# Nanobody interface with a Ptychodera flava FGF receptor-like protein

The target was the fibroblast growth factor receptor-like protein from Ptychodera flava.

Target sequence (possibly a single domain): MRSLTDNENIVSCLKELTTEVPLRFVQEYCHYGNLKSYLKKLDREATEMRELLLFSLDCAKGMCFLAEMQCVHRQLSARVVMVDGQKTCKISELGFSTAVMDQETYERMNKGTLPIRWMALESIDECLYTSATDVWSYGILLWEIFSFGINPYRGMNLKDVVSNVQQGYRLPMPNKCPEDVYSIMQKCWQEDPSCRPTFYDLVELLETSDTSTAGIQRLT

Starting nanobody, numbered sequentially rather than by an antibody scheme: EVQLVESGGGLVQAGDSLRLSCTASGRTAAIGLWAWFRQAPGKEREFVSVIYQYSRITDYADSVRGRFSISADSAKNTVYLQMNSLKPEDTAVYYCAVGKFGEGIDERSAASYDHWGQGTQVTVSS

In silico complex, binder last:
């Protein structure tokens, strides 16, 4: 668990209290709480797209770290992203990841509570979890960021979400979302997992979005 | 396009140390792996060391393990190779390389790297 948090975009684990379920840890403090709640508090008219891109980029970099650790998060969403006092986004809830919890325990702990709205089709249909399934969830997270924390597929029940997504339905472009950012979301939701971008591709796509429109220096 | 500039090579005696550096510029956002390779006269390039962009996991060829250390300074887009206890067998042109990380990638294979520096000569005399 400790080695999984040695990155600036992962919530640091300061002390492990248990190694069995339910998993309990002492974690670094994140002043602004989770990203979903933070997004809902933003003034949509006053918030610059660059700020949303920085949140998106922080999350993608944290997921690059997890991919390098051969770790599949399995529950990525705005609710599990924390915002520290410097407005850096940090991935949290690593206790449900493939590096910490085996598949049998994960299924038992999440019986009836799977995060369906964030899950790739192969996770829903076949219980498969790979870096490509995390990329799908990242696409939904990106949609949440640019929708200011709206629940994905609002107005649809879970049965309808699954049925429609299986038939090719995808979330619409959020209001005032840049078209190139929406294109990135759509790449994350390709039915064939091998066609989805890697998290490294996502970092590049997000950084070049700013460069192509304004000549802005490379994001860090 | 990524450009890589190596420095720090030179002529030293057996037992001495050298520190190589490699600085990247240009489109560096997709870099996932930083590696050092070396090529002695008449031989193929061989893997020396690798460091992962985000996790800072490292690996080394057996011939240099315990003597060489790779590190990075992300603020400067720079990686270093600290070479201690140098031997005449370490004489080679040292190349910096970068590539993308991917599931199943063989980070020890030169084929996994997309961009290469021009190399810096290290010569270790007896």
């Amino acid at each position: 668990m400790r080695s999984l948090t040695d990155n600036e975009n992962i919530v640091s684990c300061l002390k492990e209290l248990t190694t069995e379920v339910p998993l309990r840890f002492v974690q670094e403090y994140c002043h602004y709480g989770n990203l979903k709640s933070y997004l809902k508090k933003l003034d949509r008219e006053a918030t610059e797209m660059r700020e949303l891109l920085l949140f998106s980029l922080d999350c993608a970099k944290g997921m690059c770290f997890l991919a390098e650790m051969q770790c599949v998060h399995r529950q990525l969403s705005a609710r599990v992203v924390m915002v520290d006092g410097q407005k850096t986004c940090k991935i949290s809830e690593l206790g449900f990841s493939t590096a910490v919890m085996d598949q049998e325990t994960y299924e038992r702990m999440n019986k009836g509570t799977l995060p369906i709205r964030w899950m790739a089709l192969e996770s829903i249909d076949e219980c498969l979890y790979t870096s490509a399934t995390d990329v799908w969830s990242y696409g939904i997270l990106l949609w949440e960021i640019f929708s200011f924390g709206i629940n994905p597929y609002r107005g649809m029940n879970l049965k309808d979400v699954v049925s429609n997504v299986q038939q090719g339905y995808r979330l619409p472009m959020p209001n005032k979302c840049p078209e190139d950012v929406y294109s990135i979301m759509q790449k994350c939701w390709q039915e064939d997992p091998s066609c989805r971008p890697t998290f490294y591709d996502l970092v590049e796509l997000l950084e070049t979005s700013d460069t192509s429109t304004a000549g802005i220096q490379r994001l860090t | 396009e990524v450009q890589l500039v190596e420095s720090g090579g030179g002529l030293v005696q057996a037992g001495d140390s050298l520190r190589l550096s490699c600085t990247a510029s240009g489109r560096t956002a997709a870099i996932g792996l930083w590696a050092w390779f070396r090529q002695a006269p008449g031989k193929e390039r061989e893997f020396v060391s690798v460091i992962y962009q985000y996790s800072r996991i490292t690996d080394y060829a057996d011939s240099v393990r315990g003597r060489f250390s790779i590190s990075a300074d992300s603020a400067k887009n720079t990686v270093y190779l600290q070479m201690n206890s140098l031997k005449p067998e370490d004489t080679a042109v040292y190349y910096c390389a970068v590539g993308k990380f991917g599931e199943g990638i063989d980070e020890r294979s030169a084929a996994s790297y997309d961009h290469w520096g021009q190399g810096t000569q290290v010569t270790v005399s007896s």

All structures here, and every gain, loss or lack of effect, are computed estimates rather than measurements.

## The CDR loops around target Glu68 and Glu204

The first mutant was A29G + Y52L + Q53R + K100R. Binder Ala29 in CDR1 rested on target Glu204. In CDR2, Tyr52 lay against target Glu68 and Gln53 grazed it, while Lys100 in CDR3 formed a salt bridge with target Asp201. By prediction, the set was a gain for binding, and it became the current lead.

Leu52 and Arg100 kept their predecessors' contacts, and Arg53 made a backbone hydrogen bond to target Glu68. Gly29 only skimmed the target, but neighbouring Ala30 gained a backbone hydrogen bond to target Glu204. Glycine may have let CDR1 settle closer, though no change was tested alone.

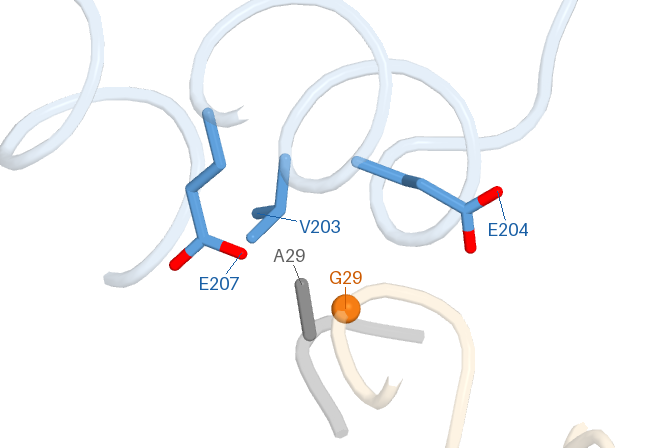
A29G beside target Val203, Glu204 and Glu207, with the old side chain gray, the new one orange and target residues blue. The close-ups each come from a single predicted structure, whose polar contacts are dashed; the text follows the consensus of the predictions, so the two can differ.

G29L + Y54G + F101Y involved Gly29 and two binder aromatics. Tyr54 lay across target Lys61, Cys64, Phe65, Glu68 and Tyr200, and Phe101 sat against target Glu68 and Tyr200. The predicted interaction suffered badly, and no reliable binding arrangement emerged. Stripping away the broadly packed Tyr54 ring was the likeliest cause.

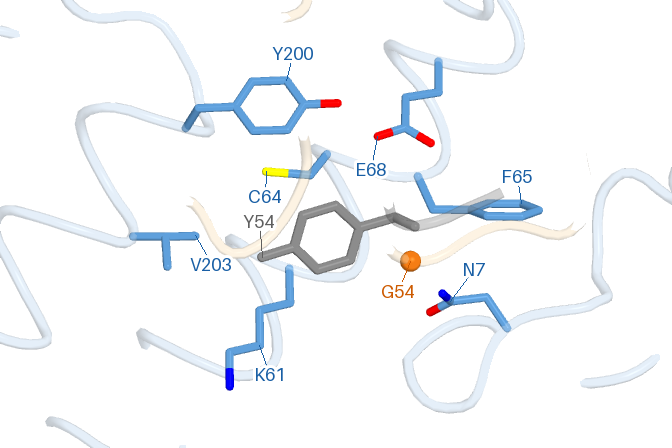
Y54G overlaid on the lead's pose, with target Lys61, Cys64, Phe65, Glu68 and Tyr200.

In A30S + I31V + L52R + R53K, binder Ala30 and Arg53 had supplied backbone hydrogen bonds to target Glu204 and Glu68, respectively. Ile31 had brushed target Tyr200, and Leu52 had leaned on target Glu68. These changes were expected to weaken binding sharply, and the nanobody could not be placed with confidence. Arginine beside a glutamate looks attractive, but position 52 may have needed nonpolar packing more than charge.

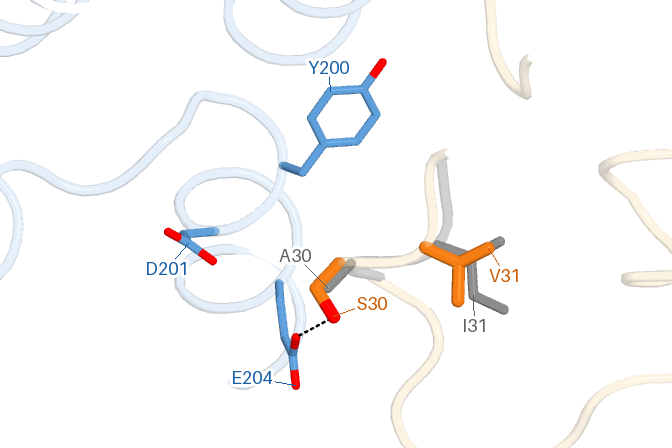
A30S and I31V near target Tyr200, Asp201 and Glu204.

A30N + I31G + L52F revisited three of those residues, which faced target Glu204, Tyr200 and Glu68, in that order. This mutant was predicted to bind less strongly. Phe52 still packed on target Glu68 and binder Arg27 reached target Glu207, but Asn30 lacked the backbone hydrogen bond to target Glu204. A less well seated CDR1 could explain the decline.

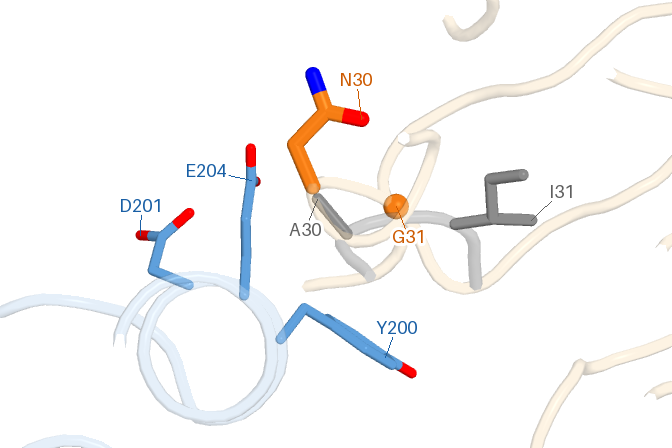
A30N and I31G near target Tyr200, Asp201 and Glu204.

A30G + Y54F + A111S altered the hydrogen-bonded Ala30, the broadly packed Tyr54 and CDR3's Ala111, which had no stable target contact. Placed in the current lead, they shifted predicted binding unfavorably. Phe54 reproduced the tyrosine's contacts and Ser111 stayed clear, whereas Gly30 lost the bond to target Glu204. That pointed toward position 30, without clearing the other changes.

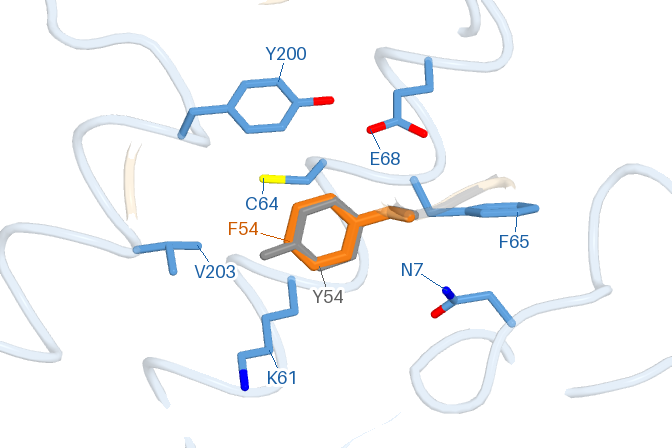
Y54F among target Asn7, Lys61, Cys64, Phe65, Glu68 and Tyr200.

R27I + G32D + R56K + F101A came next. Binder Arg27 had formed a salt bridge with target Glu204 and touched target Thr208. Phe101 had packed on target Glu68 and Tyr200, both grazed by Gly32, and Arg56 had just reached target Glu68. The computed result was a large loss for binding, with no dependable pose. Removing a salt bridge and a ring while adding negative charge near a glutamate offered several plausible causes.

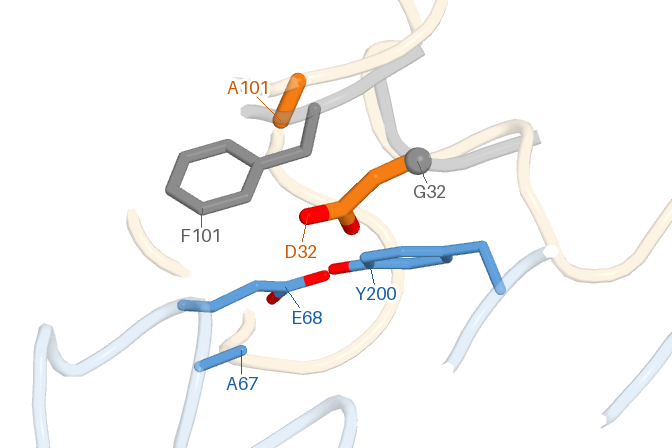
F101A and G32D overlaid on the lead's pose, near target Ala67, Glu68 and Tyr200.

## The rim of CDR1 and CDR2

T28W + W34I + R56Y replaced binder Thr28 and Trp34, neither in lasting contact with the target, and Arg56, at the fringe of target Glu68. The modelled interaction benefited, and this mutant became the current lead.

Trp28 and Ile34 made no consistent contact either, and Tyr56 only grazed target Glu68. Binder Ala30, however, now packed on target Tyr200. An indirect adjustment of CDR1 was possible, but the contacts did little to explain the gain.

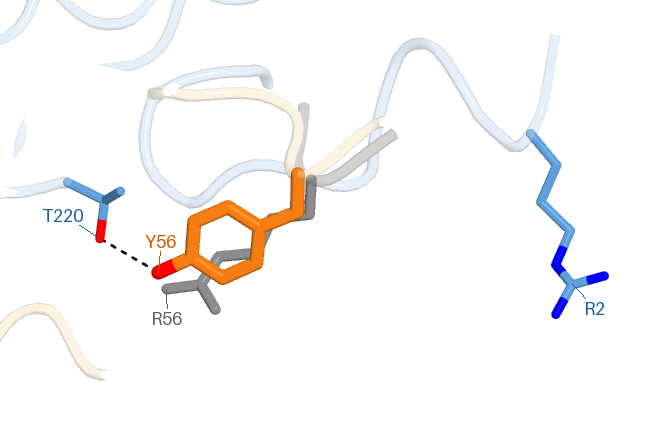
R56Y with target Arg2 and Thr220.

A30F + S55N + Y56K changed two small, closely fitted binder residues and the peripheral Tyr56. Ala30 met target Tyr200 and Glu204, while Ser55 packed on target Phe65 and Glu68 and hydrogen-bonded to the latter through both backbone and side chain. Binding was expected to be much weaker, and no convincing complex formed. Positions 30 and 55 may both have lacked room for larger side chains.

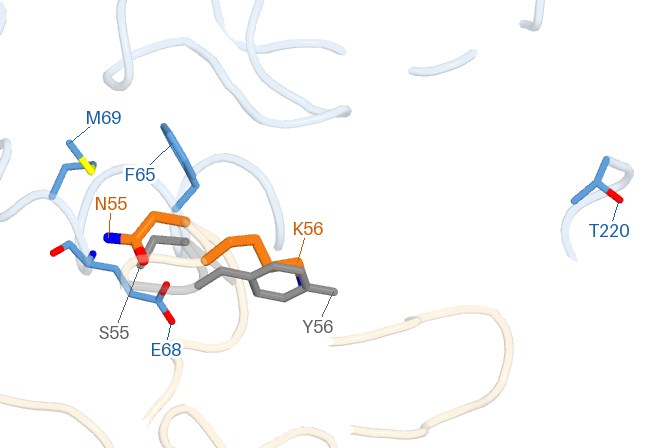
S55N and Y56K near target Phe65, Glu68, Met69 and Thr220.

## The contacts around target Glu68 and Tyr200

G29V + L52E + S55R + F101R changed binder Gly29, which skimmed target Glu204, and Leu52, Ser55 and Phe101, which all packed on target Glu68. This mutant was computed to bind far less strongly, and its position on the target was unresolved. Glu52 may have been repelled by target Glu68, while the arginines were likely poor substitutes for a compact hydroxyl and a flat ring.

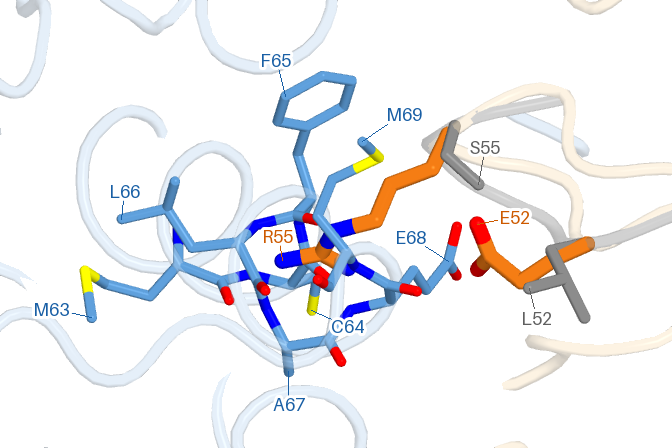
S55R and L52E overlaid on the lead's pose, beside target Phe65, Ala67, Glu68 and Met69.

In R27Q + I31F + L52H + F101W, binder Arg27 had rested on target Thr208, Ile31 had brushed target Tyr200, Leu52 had packed on target Glu68, and Phe101 on both Glu68 and Tyr200. In the current lead, these changes moved predicted binding sharply downward.

Trp101 kept the phenylalanine's contacts, but Gln27 and His52 made only glancing ones. Phe31 still just brushed target Tyr200, and binder Ala30 no longer packed on it. Loosening at several points seemed to account for the loss.

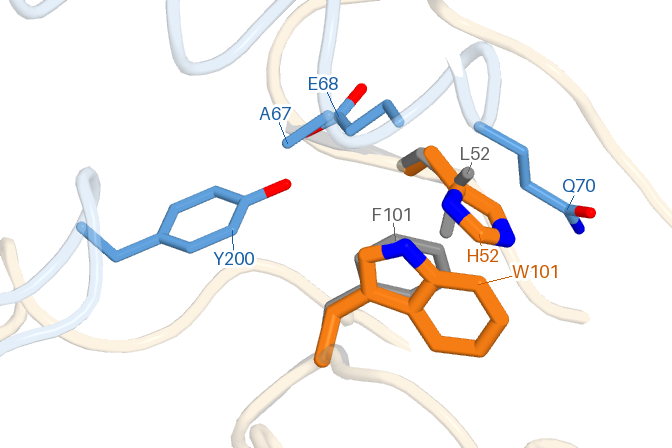
F101W and L52H near target Ala67, Glu68, Gln70 and Tyr200.

I34V + R53F + R100S + F101A covered the noncontacting Ile34, Arg53 with its backbone bond to target Glu68, Arg100 with its salt bridge to target Asp201, and the Phe101 ring. The set was predicted to be a major loss for binding and gave no trustworthy pose. Serine and alanine presumably left CDR3 without its charge pairing and its packing.

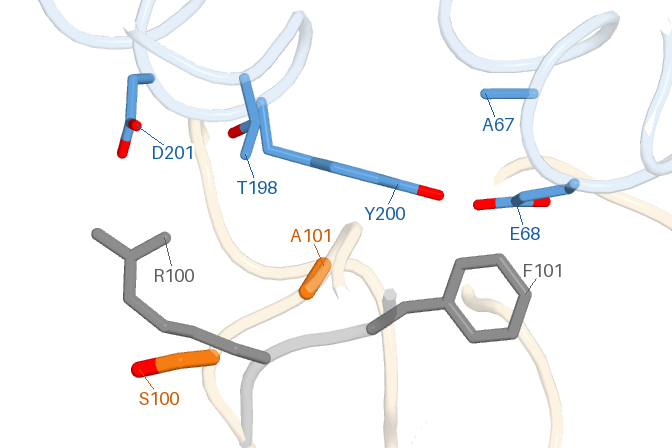
F101A and R100S overlaid on the lead's pose, near target Glu68, Tyr200 and Asp201.

G26N + I31V + Y54V + S55D involved the noncontacting Gly26, Ile31 beside target Tyr200, and the Tyr54 and Ser55 pair against target Phe65 and Glu68. The computed interaction suffered greatly, with no settled binding mode. Valine was probably too short to cover the tyrosine's patch, and Asp55 would have put a negative charge where serine had bonded to a glutamate.

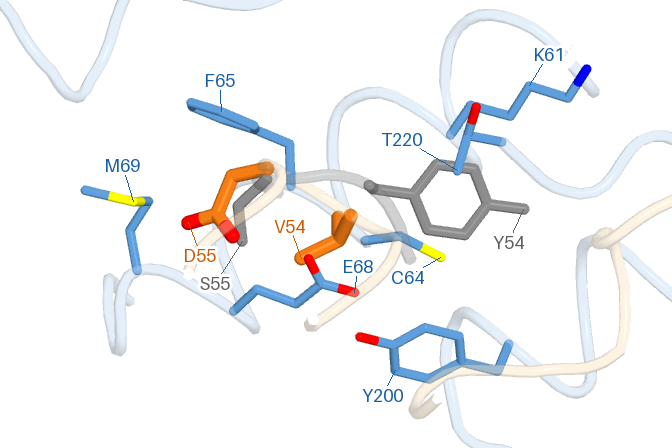
Y54V and S55D overlaid on the lead's pose, with target Lys61, Cys64, Phe65, Glu68 and Tyr200.

## CDR1 and the neighbouring CDR2 residues

W28M + I31V + G32I + R53L changed binder Trp28, which had no stable contact, Ile31 and Gly32, both lightly touching target Tyr200, and Arg53, backbone-bonded to target Glu68. This was expected to weaken binding greatly, and no firm pose was found. Such light contacts explained little, although a branched side chain replacing Gly32 could have distorted the loop.

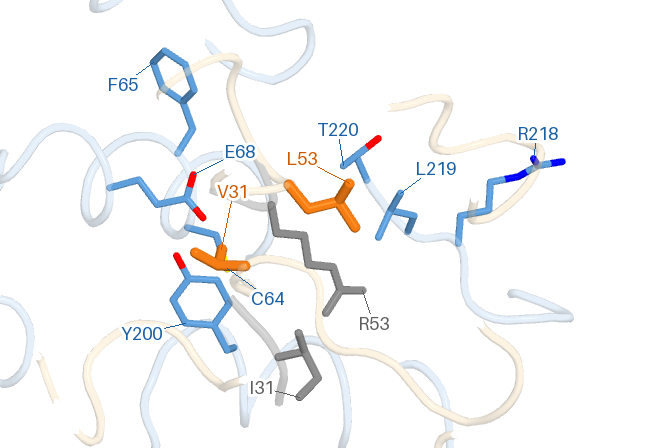
R53L and I31V overlaid on the lead's pose, near target Glu68, Tyr200 and Leu219.

W28T + A30G + L52R restored the original residue at the noncontacting position 28. It also replaced binder Ala30, against target Tyr200 and Glu204, and Leu52, against target Glu68. The mutant was predicted to bind much less strongly, and could not be positioned reliably. Gly30 and Arg52 had each appeared in an earlier mutant with weaker predicted binding, so the reversion could not be singled out.

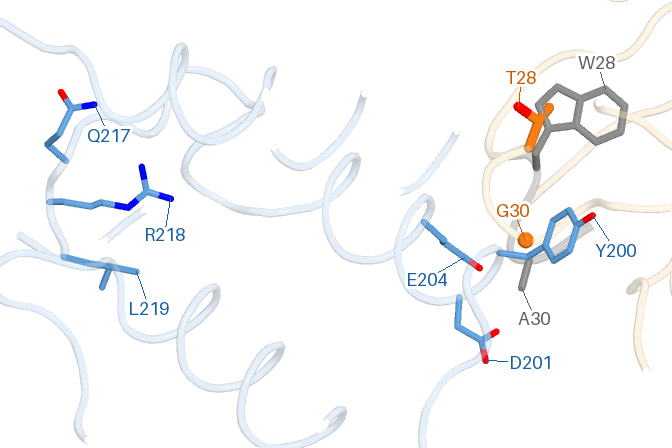
A30G and W28T with target Tyr200, Glu204, Gln217 and Leu219.

L52I + Y54Q + S55Y + Y56T rewrote four CDR2 residues that all touched target Glu68, with Tyr54 and Ser55 also lying on target Phe65. Introduced into the current lead, they shifted modelled binding very unfavorably and left the pose uncertain. A ring at position 55 apparently could not replace the one at 54, perhaps because it crowded the serine's site.

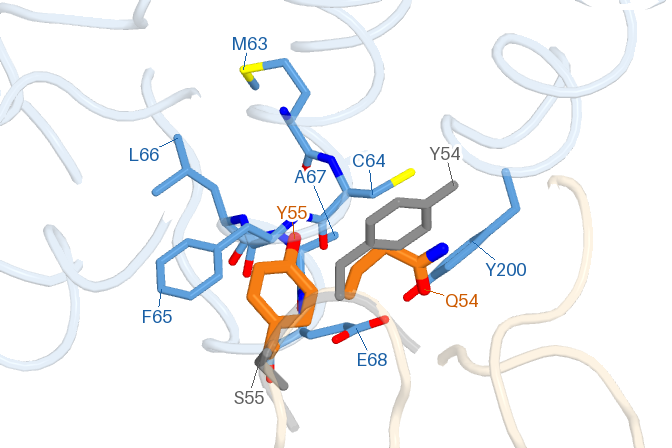
Y54Q and S55Y overlaid on the lead's pose, with target Cys64, Phe65, Glu68 and Tyr200.

## CDR1 and CDR3

G29Y + G32L + Y56R + F101N replaced binder Gly29, near target Glu204, Gly32 and Tyr56, near target Glu68, and Phe101, packed on target Glu68 and Tyr200. The prediction was a large loss for binding, without a credible complex. Bulk at both glycines may have disrupted CDR1, and asparagine offered little of the ring's nonpolar surface.

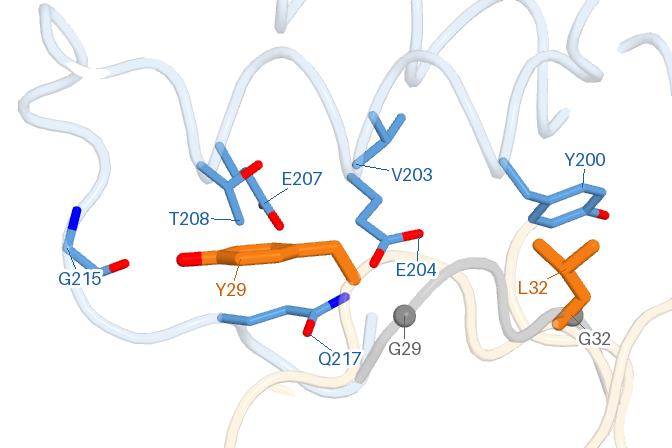
G29Y and G32L overlaid on the lead's pose, near target Tyr200, Val203, Glu204 and Glu207.

A30S + E103P + I105V + S112N combined a change at binder Ala30, which packed on target Tyr200 and backbone-bonded to target Glu204, with three at CDR3 residues lacking steady contacts. The predicted interaction benefited, and the mutant became the current lead.

Ser30 packed on target Tyr200 and Asp201 and hydrogen-bonded to Asp201, in place of the bond to Glu204. Binder Arg27 gained a salt bridge to target Glu207 and packing on Gln217. Binder Tyr54 reached target Thr220 but lost its backbone bond to Asn7 and its packing on Glu68.

A small hydroxyl suited a site beside a carboxylate, which suggested that the earlier A30S mutant had been let down by its other changes. The CDR3 replacements still made no steady contact, but might have helped by shaping the loop.

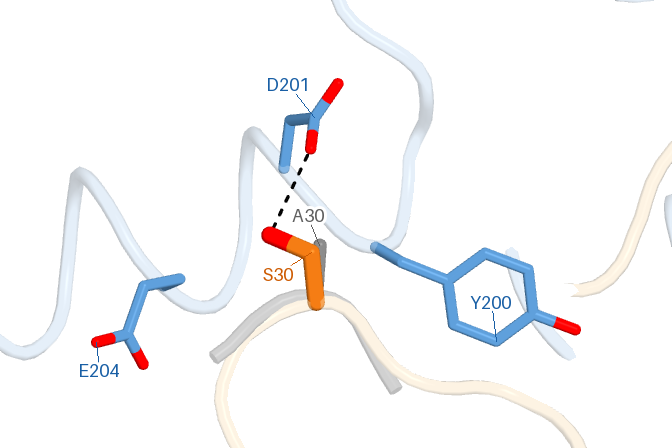
A30S beside target Tyr200, Asp201 and Glu204.

## What the predictions favored

That last mutant was the best overall, with a confidently modelled interface and far better predicted binding than the start. It carried T28W + A29G + A30S + W34I + Y52L + Q53R + R56Y + K100R + E103P + I105V + S112N.

Final sequence: EVQLVESGGGLVQAGDSLRLSCTASGRWGSIGLIAWFRQAPGKEREFVSVILRYSYITDYADSVRGRFSISADSAKNTVYLQMNSLKPEDTAVYYCAVGRFGPGVDERSAANYDHWGQGTQVTVSS

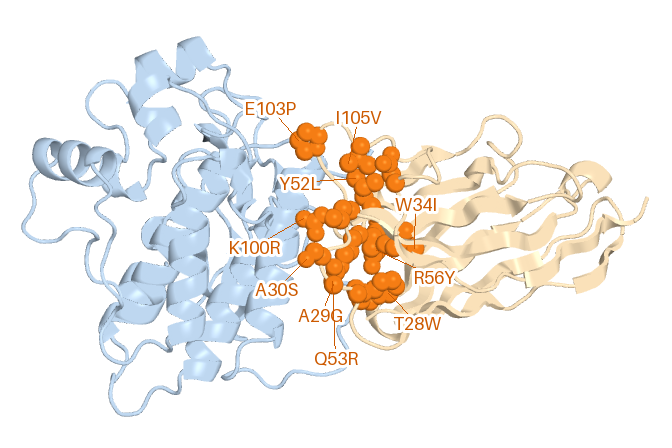
The final complex, with the target pale blue, the binder pale orange and side chains that differ from the start as orange spheres.

Because changes always came in groups, the preferences at single positions remained inferences. At the centre, the predictions favored binder aromatics at 54 and 101, with Tyr54 covering target Lys61, Cys64, Phe65 and Tyr200, and Phe101 meeting target Glu68 and Tyr200. Target Glu68 was best served by packing from Leu52, a backbone bond from position 53 and a small hydrogen-bonding serine at 55.

Along the target's acidic helix, they favored positive charge at binder 27, for Glu204 and Glu207, and at binder 100, for Asp201. Between these, CDR1 did best with glycine at 29 and 32, isoleucine at 31, and serine or alanine at 30.

In the final model, binder Trp28, Ile34, Arg53, Tyr56 and framework Ser74 and Asn77 also engaged the target's tail from Gln217 to Thr220. Most of those contacts had not appeared in the mutant comparisons, making them a less certain guide.

The predictions argued against removing either central ring, adding bulk at binder 29, 30, 32 or 55, putting charge at 52, giving up the arginines at 27 and 100, or placing acidic side chains near target Glu68.